# Redesigning a nanobody against ribosomal protein uL18

We began with a 116-residue nanobody sitting against the strands and adjoining loops of large ribosomal subunit protein uL18. Every structure and binding outcome here came from computation, with no experimental measurement.

The target: MKYTRKDSIIKRHRRVRKKVFGTSERPRLSVFRSNMHIYAQVIDDTKQHTLVAASTLEAEVKSTIKSGANCDASIQIGKLIAQRSLEKGIEKVVFDRGGNLYHGRVKALAEAAREAGLDF

The starting nanobody: EVKLVESGGGLVQPGGSLRLSCAASGSISSDGPMGWYRQTPGKQRDLVADILGDRFTPYGDSVKGRFTISRDNTKNTVYLQMNSLKPEDTAVYYCYGEDDDEKRYWGQGTQVTVSS

Structure prediction before any mutation:
């Protein structure tokens, strides 16, 4: 049986979401995208709390971009989440792409975060 | 063919409540990004509430604490409970959704008017 691209994404999304778990030593970097914004969180799943967050909803970020929903904005959030993580001594994360393919806004954010110093 | 159908708008007095519904059909995934946006004359659409993944529900600053977004995945329907409505909430409210290819879809909009 041939899977469509949508069926493949749904299968990967469910599997990745259920299996990605962040610890205090290697927290989970999670990415959410919407129409106007992209959000990144670094989460310690053992304590169920967010250690670091960055998003295009923040006033400081809004003032420097025209759209929160493109790859340029995703690059900025990738850099910002990495900078904030490193300032808190978080160097290593496990990436949670939420079942989405590694391309577009998700890829742009992840690659920017790596270039800014996060290990994953 | 993708369709987003809003319902529940109307005229309400300040302090009142309304509940908006958005039924999605077609290729929009039941767990994909969905949300509510609003537009007043002369302004761009602005975020009211998104529902992303299982539990992440960011809100616009002006509605935080008053509005609640929720989703029924079995019906592919998103709701917006609007409490403590203010005249400033008067706008056309649009339902928004994405498919797995990041294609964006909008409903036709429903008017909410808060006036004494």
């Amino acid at each position: 049986m041939k899977y469509t691209r949508k069926d493949s994404i749904i299968k990967r999304h469910r599997r990745v979401r259920k299996k990605v778990f962040g610890t205090s030593e290697r927290p989970r970097l999670s990415v959410f995208r919407s129409n106007m914004h992209i959000y990144a969180q670094v989460i310690d799943d053992t304590k169920q709390h967010t250690l670091v967050a960055a998003s295009t909803l923040e006033a400081e970020v809004k003032s420097t971009i025209k759209s929160g929903a493109n790859c340029d904005a995703s690059i900025q959030i990738g850099k910002l989440i990495a900078q904030r993580s490193l300032e808190k001594g978080i160097e290593k994360v496990v990436f949670d792409r939420g079942g989405n393919l590694y391309h577009g806004r998700v890829k742009a954010l992840a690659e920017a975060a790596r270039e800014a110093g996060l290990d994953f | 063919e993708v369709k987003l159908v809003e319902s529940g708008g109307g005229l309400v007095q300040p302090g009142g409540s309304l509940r908006l519904s958005c039924a999605a059909s077609g290729s929009i995934s039941s767990d994909g990004p969905m949300g509510w946006y609003r537009q007043t004359p002369g302004k761009q659409r602005d975020l009211v509430a998104d529902i992303l993944g299982d539990r992440f529900t960011p809100y616009g600053d002006s509605v935080k604490g008053r509005f609640t977004i929720s989703r029924d995945n079995t019906k592919n329907t998103v709701y917006l409970q609007m409490n403590s409505l203010k005249p400033e909430d008067t706008a056309v409210y649009y339902c928004y959704g994405e498919d797995d290819d990041e294609k964006r879809y909008w409903g036709q909009g429903t008017q909410v008017t808060v006036s004494s």

Numbering ran sequentially along each chain, without an antibody scheme. The binder's CDR2 loop laid Leu52, Phe56 and Pro58 against target Tyr39, and the first two also reached target Phe32. In CDR3, Glu98 and Glu102 formed salt bridges with target Arg33. Framework residues rested on target Asn35, Met36 and Leu57.

A script chose replacements in the binder, and each variant was compared with its parent, the best design so far.

## Aspartate 50 to asparagine, aspartate 101 to isoleucine

Asp50 hydrogen-bonded to target Ser34, while Asp101 had no steady partner. Carrying both replacements, the binder was predicted to be greatly impaired in binding. It found no reliable pose. Perhaps that hydrogen bond needed a charged acceptor, though either change could have been responsible.

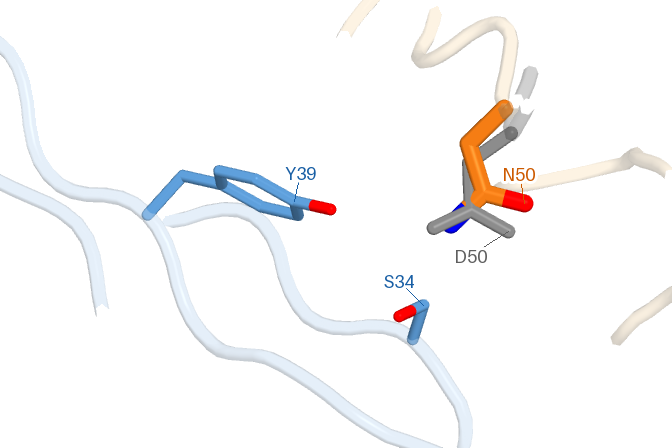
Aspartate 50 to asparagine near target Ser34 and Tyr39, with the old side chain gray, the new one orange and target residues blue. Only one of the repeated predictions is pictured each time, with dashes for its possible hydrogen bonds; the text follows the consensus of the predictions, so the two can differ.

## Leucine 52 to phenylalanine, tyrosine 59 to glutamine, arginine 104 to histidine

Leu52 nestled against target Phe32, Arg33, Ser34 and Tyr39. Tyr59 grazed target Leu57, and Arg104 grazed target Asn35. This variant was predicted to bind far more loosely. With no convincing placement, we could not single out a cause.

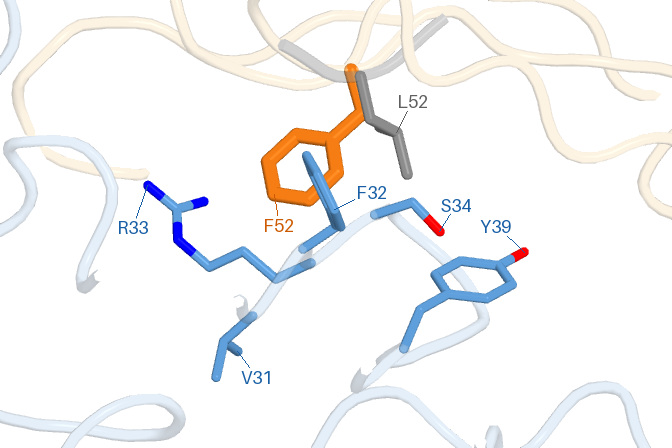
Leucine 52 to phenylalanine, overlaid on the parent's pose, near target Phe32, Arg33, Ser34 and Tyr39.

## Aspartate 54 to alanine, phenylalanine 56 to leucine, tyrosine 59 to glutamate

Asp54 had no lasting contact, Phe56 lay against target Phe32, Tyr39 and Gln41, and Tyr59 brushed target Leu57. What these replacements did to predicted binding was weaken it sharply. The pose became uncertain, possibly because leucine could not cover the target's aromatic patch as a flat ring had.

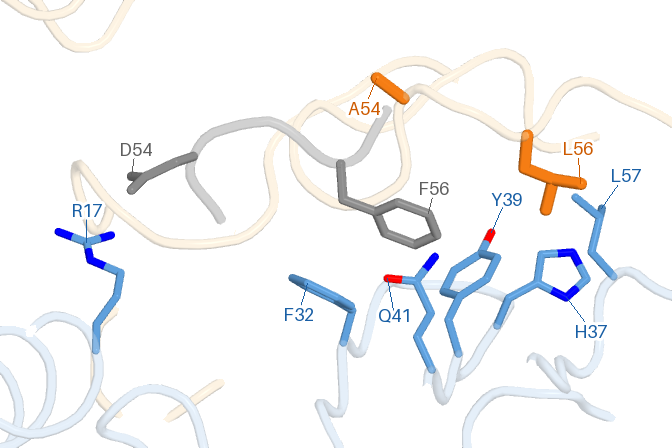
Phenylalanine 56 to leucine and aspartate 54 to alanine, overlaid on the parent's pose, near target Phe32, Tyr39 and Gln41.

## Serine 29 to glutamine, aspartate 31 to asparagine, arginine 104 to isoleucine

Ser29 held no steady contact, while Asp31 and Arg104 skimmed target Arg17 and Asn35, respectively. This variant might well bind about as tightly as its parent, the prediction said. The pose shifted and Ile104 settled against target Asn35, while Gln29 and Asn31 found no steady partners. These peripheral changes apparently added little, and the parent stayed.

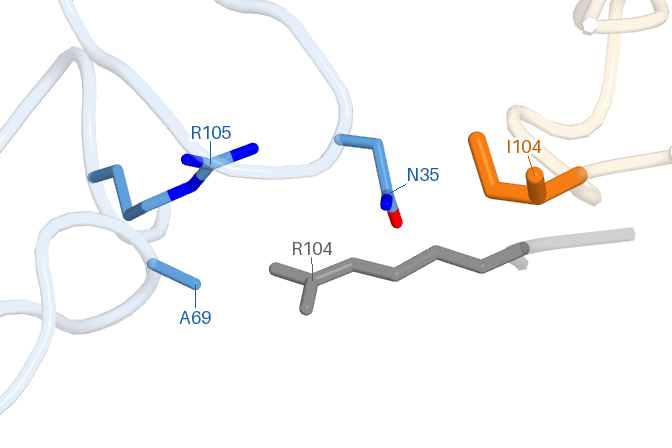
Arginine 104 to isoleucine near target Asn35 and Arg105.

## Leucine 52 to glutamate, glycine 53 to phenylalanine

Leu52 occupied the patch around target Phe32 and Tyr39, and Gly53 just reached target Phe32. The modelled interface afterwards was much less stable, with no dependable pose. Burying a charge among rings may have been costly, as may adding bulk where glycine had been.

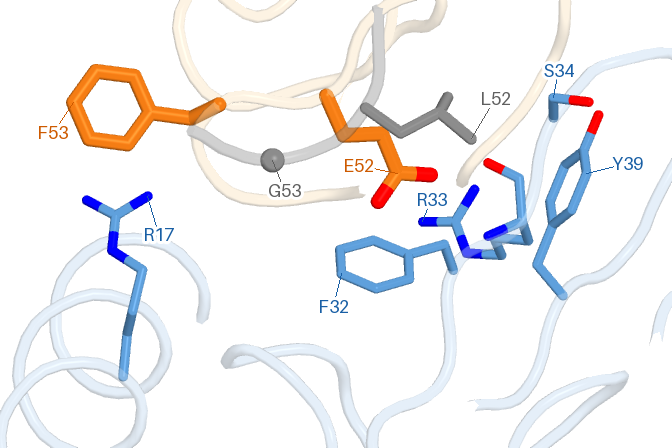
Leucine 52 to glutamate and glycine 53 to phenylalanine, overlaid on the parent's pose, near target Phe32 and Tyr39.

## Tyrosine 96 to serine, aspartate 100 to phenylalanine

Tyr96 leaned on target Asn35 and hydrogen-bonded to its backbone, whereas Asp100 had no regular partner. Carrying this pair, the binder was about unchanged in predicted binding, so the parent remained. It adopted a different pose, with Ser96 making no steady contact and Phe100 brushing target His13. That rearrangement may have masked the loss of the tyrosine.

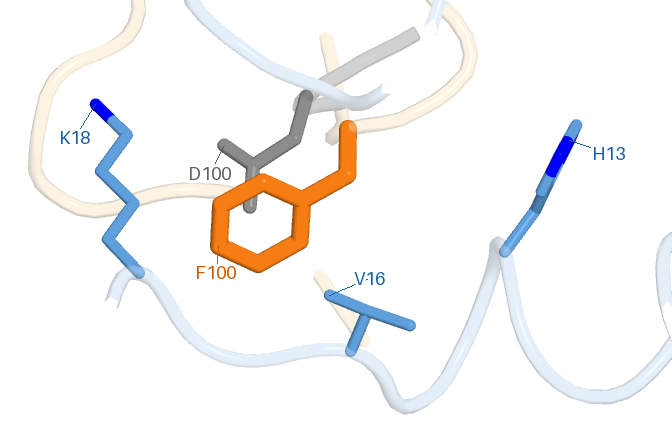
Aspartate 100 to phenylalanine, with the parent overlaid on the variant's pose, near target His13, Val16 and Lys18.

## Serine 27 to histidine, phenylalanine 56 to tryptophan

Ser27 had no steady contact, and Phe56 covered target Phe32, Tyr39 and Gln41. This variant was expected to bind more loosely. No trustworthy pose emerged. Like leucine, tryptophan may have been the wrong shape here, although neither was tested alone.

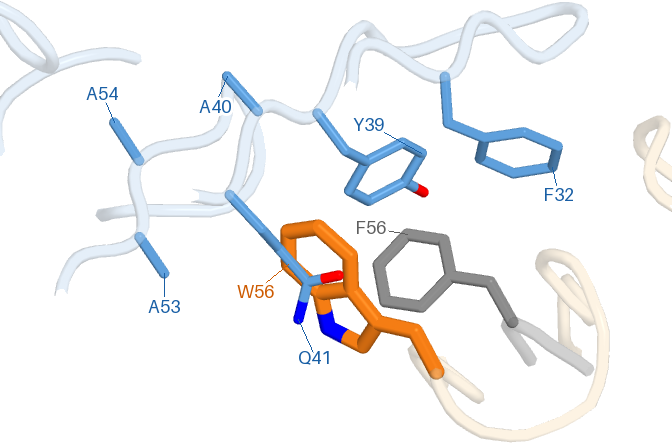
Phenylalanine 56 to tryptophan near target Phe32, Tyr39 and Gln41.

## Leucine 52 to phenylalanine, aspartate 54 to asparagine, glutamate 102 to proline

Leu52 touched target Phe32, Arg33, Ser34 and Tyr39, Asp54 had no steady partner, and Glu102 formed a salt bridge with target Arg33. Together, the replacements greatly strengthened predicted binding, and this variant became the parent.

Phe52 kept leucine's partners, Asn54 stayed free, and Pro102 only grazed target Arg33. The binder's Pro33 now met target Ser34. A ring may have filled the aromatic patch better, and proline may have stiffened CDR3. But Phe52 had already appeared in a much weaker variant, so we could credit only the combination.

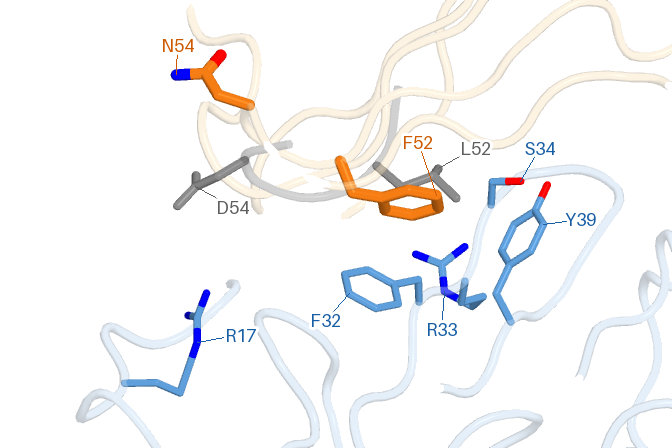
Leucine 52 to phenylalanine and aspartate 54 to asparagine near target Phe32, Arg33, Ser34 and Tyr39.

## Glycine 32 to asparagine, aspartate 100 to glutamate, arginine 104 to histidine

In this parent, Gly32 had no steady contact, Asp100 formed a salt bridge with target Arg14, and Arg104 hydrogen-bonded to target Asn35. The variant might well bind far less tightly, according to the prediction. It had no credible pose. Disturbing two polar contacts at once was one possible reason.

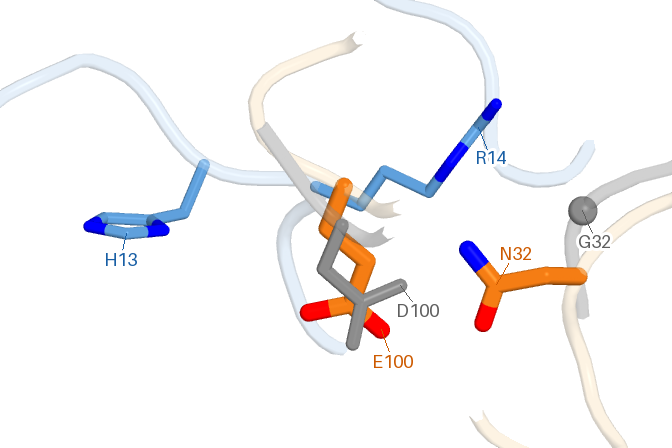
Aspartate 100 to glutamate and glycine 32 to asparagine, overlaid on the parent's pose, near target His13 and Arg14.

## Aspartate 50 to threonine, tyrosine 96 to leucine, aspartate 100 to histidine

Asp50 hydrogen-bonded to target Ser34 and Tyr39, Tyr96 rested on target Asn35, and Asp100 paired with target Arg14. The resulting interface was computed to be far less stable, and its geometry was unresolved. Removing two engaged acids plausibly suited this arginine-rich surface poorly.

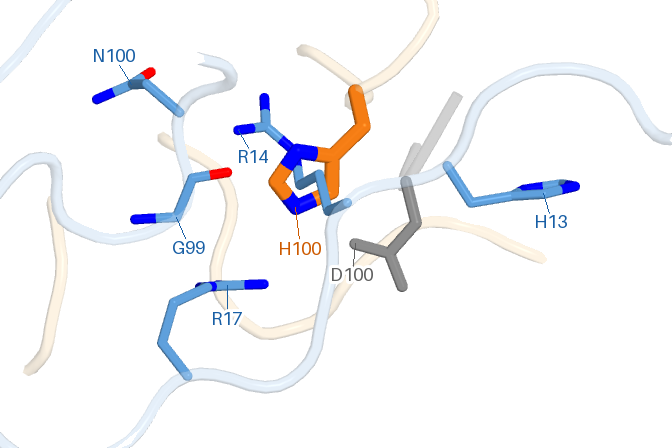
Aspartate 100 to histidine, overlaid on the parent's pose, near target His13, Arg14 and Arg17.

## Phenylalanine 52 to leucine, arginine 55 to phenylalanine, tyrosine 96 to isoleucine

Phe52 sat in the aromatic patch, Arg55 had no stable partner, and Tyr96 touched target Asn35. Carrying these replacements, the binder was impaired in predicted binding.

The pose shifted. Leu52 kept the same neighbours, Phe55 stayed free, and Ile96 reached target Asn35 and Met36. The binder's Pro33 gained a backbone hydrogen bond with target Asn35, while Arg104 lost its bond there. These contacts did not clearly explain the decline, though it fitted a preference for phenylalanine at position 52.

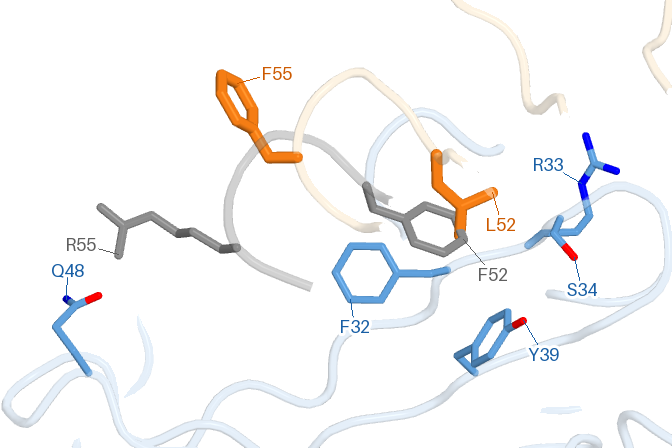
Phenylalanine 52 to leucine and arginine 55 to phenylalanine near target Phe32, Tyr39 and Gln48.

## Glycine 32 to asparagine, proline 33 to alanine, aspartate 100 to glutamate

Gly32 lacked a steady partner, Pro33 touched target Ser34, and Asp100 paired with target Arg14. This variant was predicted to bind more tightly, and it became the parent.

Ala33 still touched target Ser34, and Asn32 hydrogen-bonded to the backbone of target Gly99. Glu100 lay against target Asn100 and Leu101, bonding backbone to backbone with the latter. The binder's Asp99 and Asp101 gained backbone hydrogen bonds with target Arg33 and His103, respectively. Tyr37 bonded to target Ser34, while Phe52 lost touch with that serine and Arg104 lost its hydrogen bond.

Notice that Asn32 and Glu100 had fared badly with Pro33 and His104 present. Removing the proline may have freed CDR1 to accommodate them, or keeping Arg104 may have mattered.

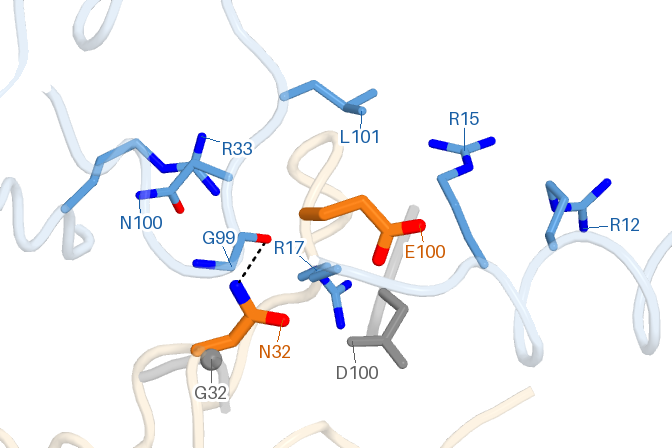
Aspartate 100 to glutamate and glycine 32 to asparagine, with the parent overlaid on the variant's pose, near target Gly99, Asn100 and Leu101.

## Serine 27 to methionine, arginine 55 to glutamine, tyrosine 96 to glutamate

Ser27 brushed target His13, Arg55 lay near the like-charged target Arg28, and Tyr96 rested on target Asn35. The effect on computed binding was to weaken it severely, leaving no reliable pose. Any relief from repulsion may have been outweighed by putting a charge where tyrosine had packed.

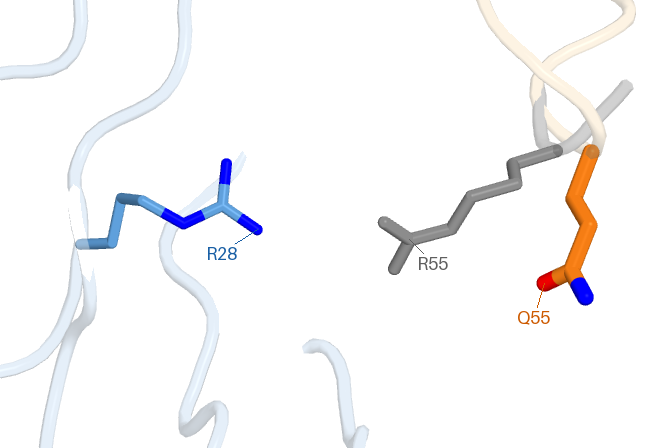
Arginine 55 to glutamine, overlaid on the parent's pose, near target Arg28.

## Glutamate 98 to glutamine, arginine 104 to histidine

Glu98 formed a salt bridge with target Arg33, while Arg104 sat close to target Arg105. By prediction, this variant might well bind more tightly, and we carried it forward.

Gln98 still lay against target Arg33, now with a hydrogen bond, and His104 grazed target Asn35. Phe52 regained target Ser34 as Tyr37 lost its bond there, and Arg55 no longer crowded target Arg28. Less repulsion between positive charges was a plausible reason. Since His104 had twice accompanied large losses, any benefit from it probably depended on context.

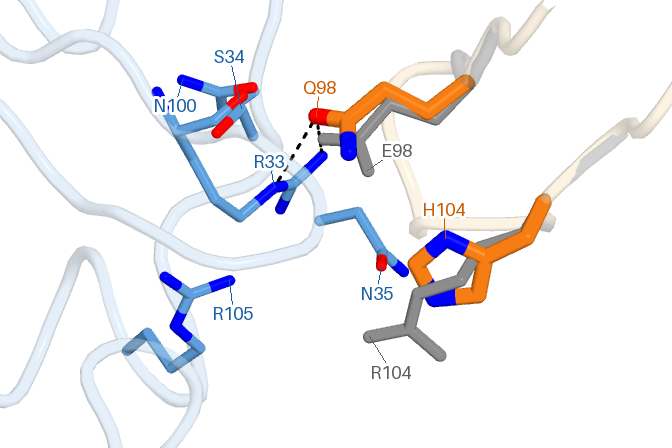
Glutamate 98 to glutamine and arginine 104 to histidine near target Arg33, Asn35 and Arg105.

## Arginine 55 to glycine, tyrosine 59 to glutamine, glutamine 98 to glutamate

Arg55 skimmed target Gln48, Tyr59 skimmed target Leu57, and Gln98 hydrogen-bonded to target Arg33. The modelled interface was about as stable as before, and the parent stood.

Glu98 restored the salt bridge, Gly55 had no steady contact, Gln59 still brushed target Leu57, and Asn54 reached target Phe32. Meanwhile, Asn32 and Phe52 each lost some packing, and Asp61 lost a salt bridge with target Lys62. Gains and losses seemingly cancelled.

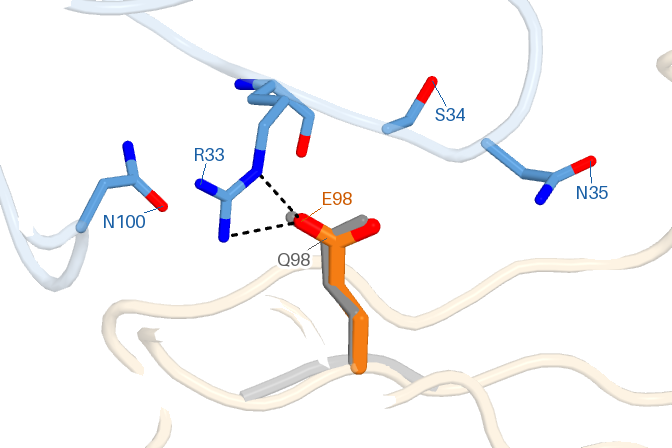
Glutamine 98 to glutamate near target Arg33, Ser34 and Asn35.

## Serine 30 to arginine, tyrosine 59 to glutamine, glutamine 98 to glutamate

Ser30 had no steady contact, Tyr59 grazed target Leu57, and Gln98 held target Arg33. With these replacements, the binder was heavily impaired in predicted binding and lacked a dependable pose. Gln59 and Glu98 had just been tolerated, so suspicion fell on Arg30, an added positive charge approaching a basic target, though Gly55 might have compensated previously.

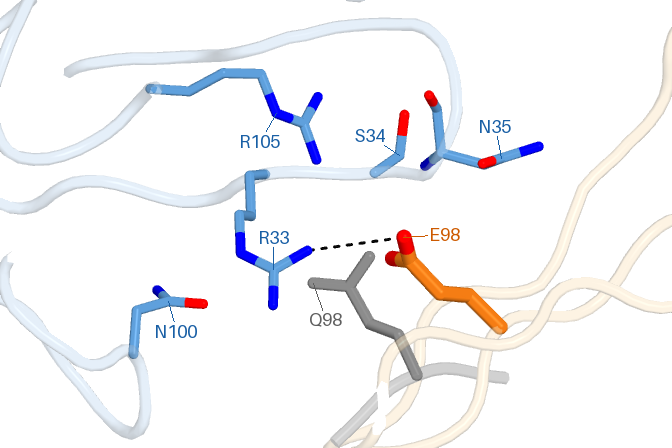
Glutamine 98 to glutamate near target Arg33, Asn35 and Arg105.

## Aspartate 50 to leucine, phenylalanine 52 to glutamine, histidine 104 to asparagine

Asp50 bonded to target Ser34 and Tyr39, Phe52 filled the adjoining patch, and His104 brushed target Asn35. This variant was predicted to bind far more loosely, with no convincing placement. The likely trouble was reversed chemistry: leucine could not supply those hydrogen bonds, and glutamine offered no ring.

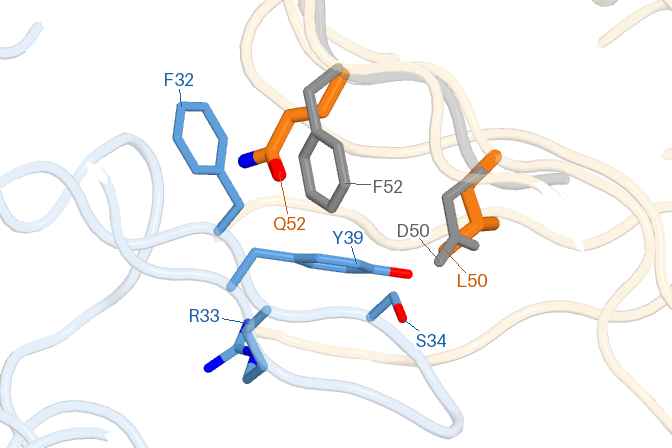
Phenylalanine 52 to glutamine and aspartate 50 to leucine, overlaid on the parent's pose, near target Phe32, Ser34 and Tyr39.

## What uL18 wanted from a binder

The best design carried Asn32, Ala33, Phe52, Asn54, Gln98, Glu100, Pro102 and His104. It was predicted to bind far better than the starting nanobody, with a confidently modelled interface.

Its sequence: EVKLVESGGGLVQPGGSLRLSCAASGSISSDNAMGWYRQTPGKQRDLVADIFGNRFTPYGDSVKGRFTISRDNTKNTVYLQMNSLKPEDTAVYYCYGQDEDPKHYWGQGTQVTVSS

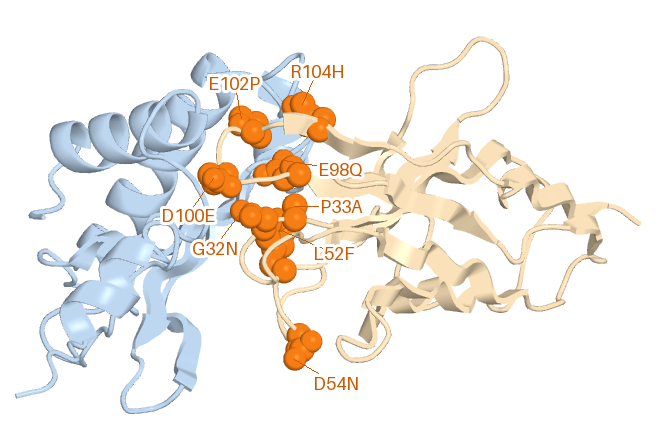
The whole final complex, with the target pale blue, the binder pale orange and side chains differing from the start as orange spheres.

The predictions favored phenylalanines at binder positions 52 and 56 against target Phe32 and Tyr39, beside Asp50 bonding to target Ser34 and Tyr39. Tyr37, Tyr96 and Trp106 supplied aromatic packing around target Asn35.

Target Arg33 accepted glutamine or glutamate at binder position 98, so a salt bridge there appeared optional. CDR3 backbone hydrogen bonds extended the interface to target Leu101 and His103. Around the edges, the binder's Asp31, Glu100 and Asp61 paired with target Arg17, Arg15 and Lys62, respectively.

The predictions argued against replacing Asp50 or Phe56, putting polar side chains at position 52, and, more tentatively, adding positive charge near the target's arginines. Because replacements always came in groups, these preferences remained inferences, and a residue that fared poorly in one combination could belong in another.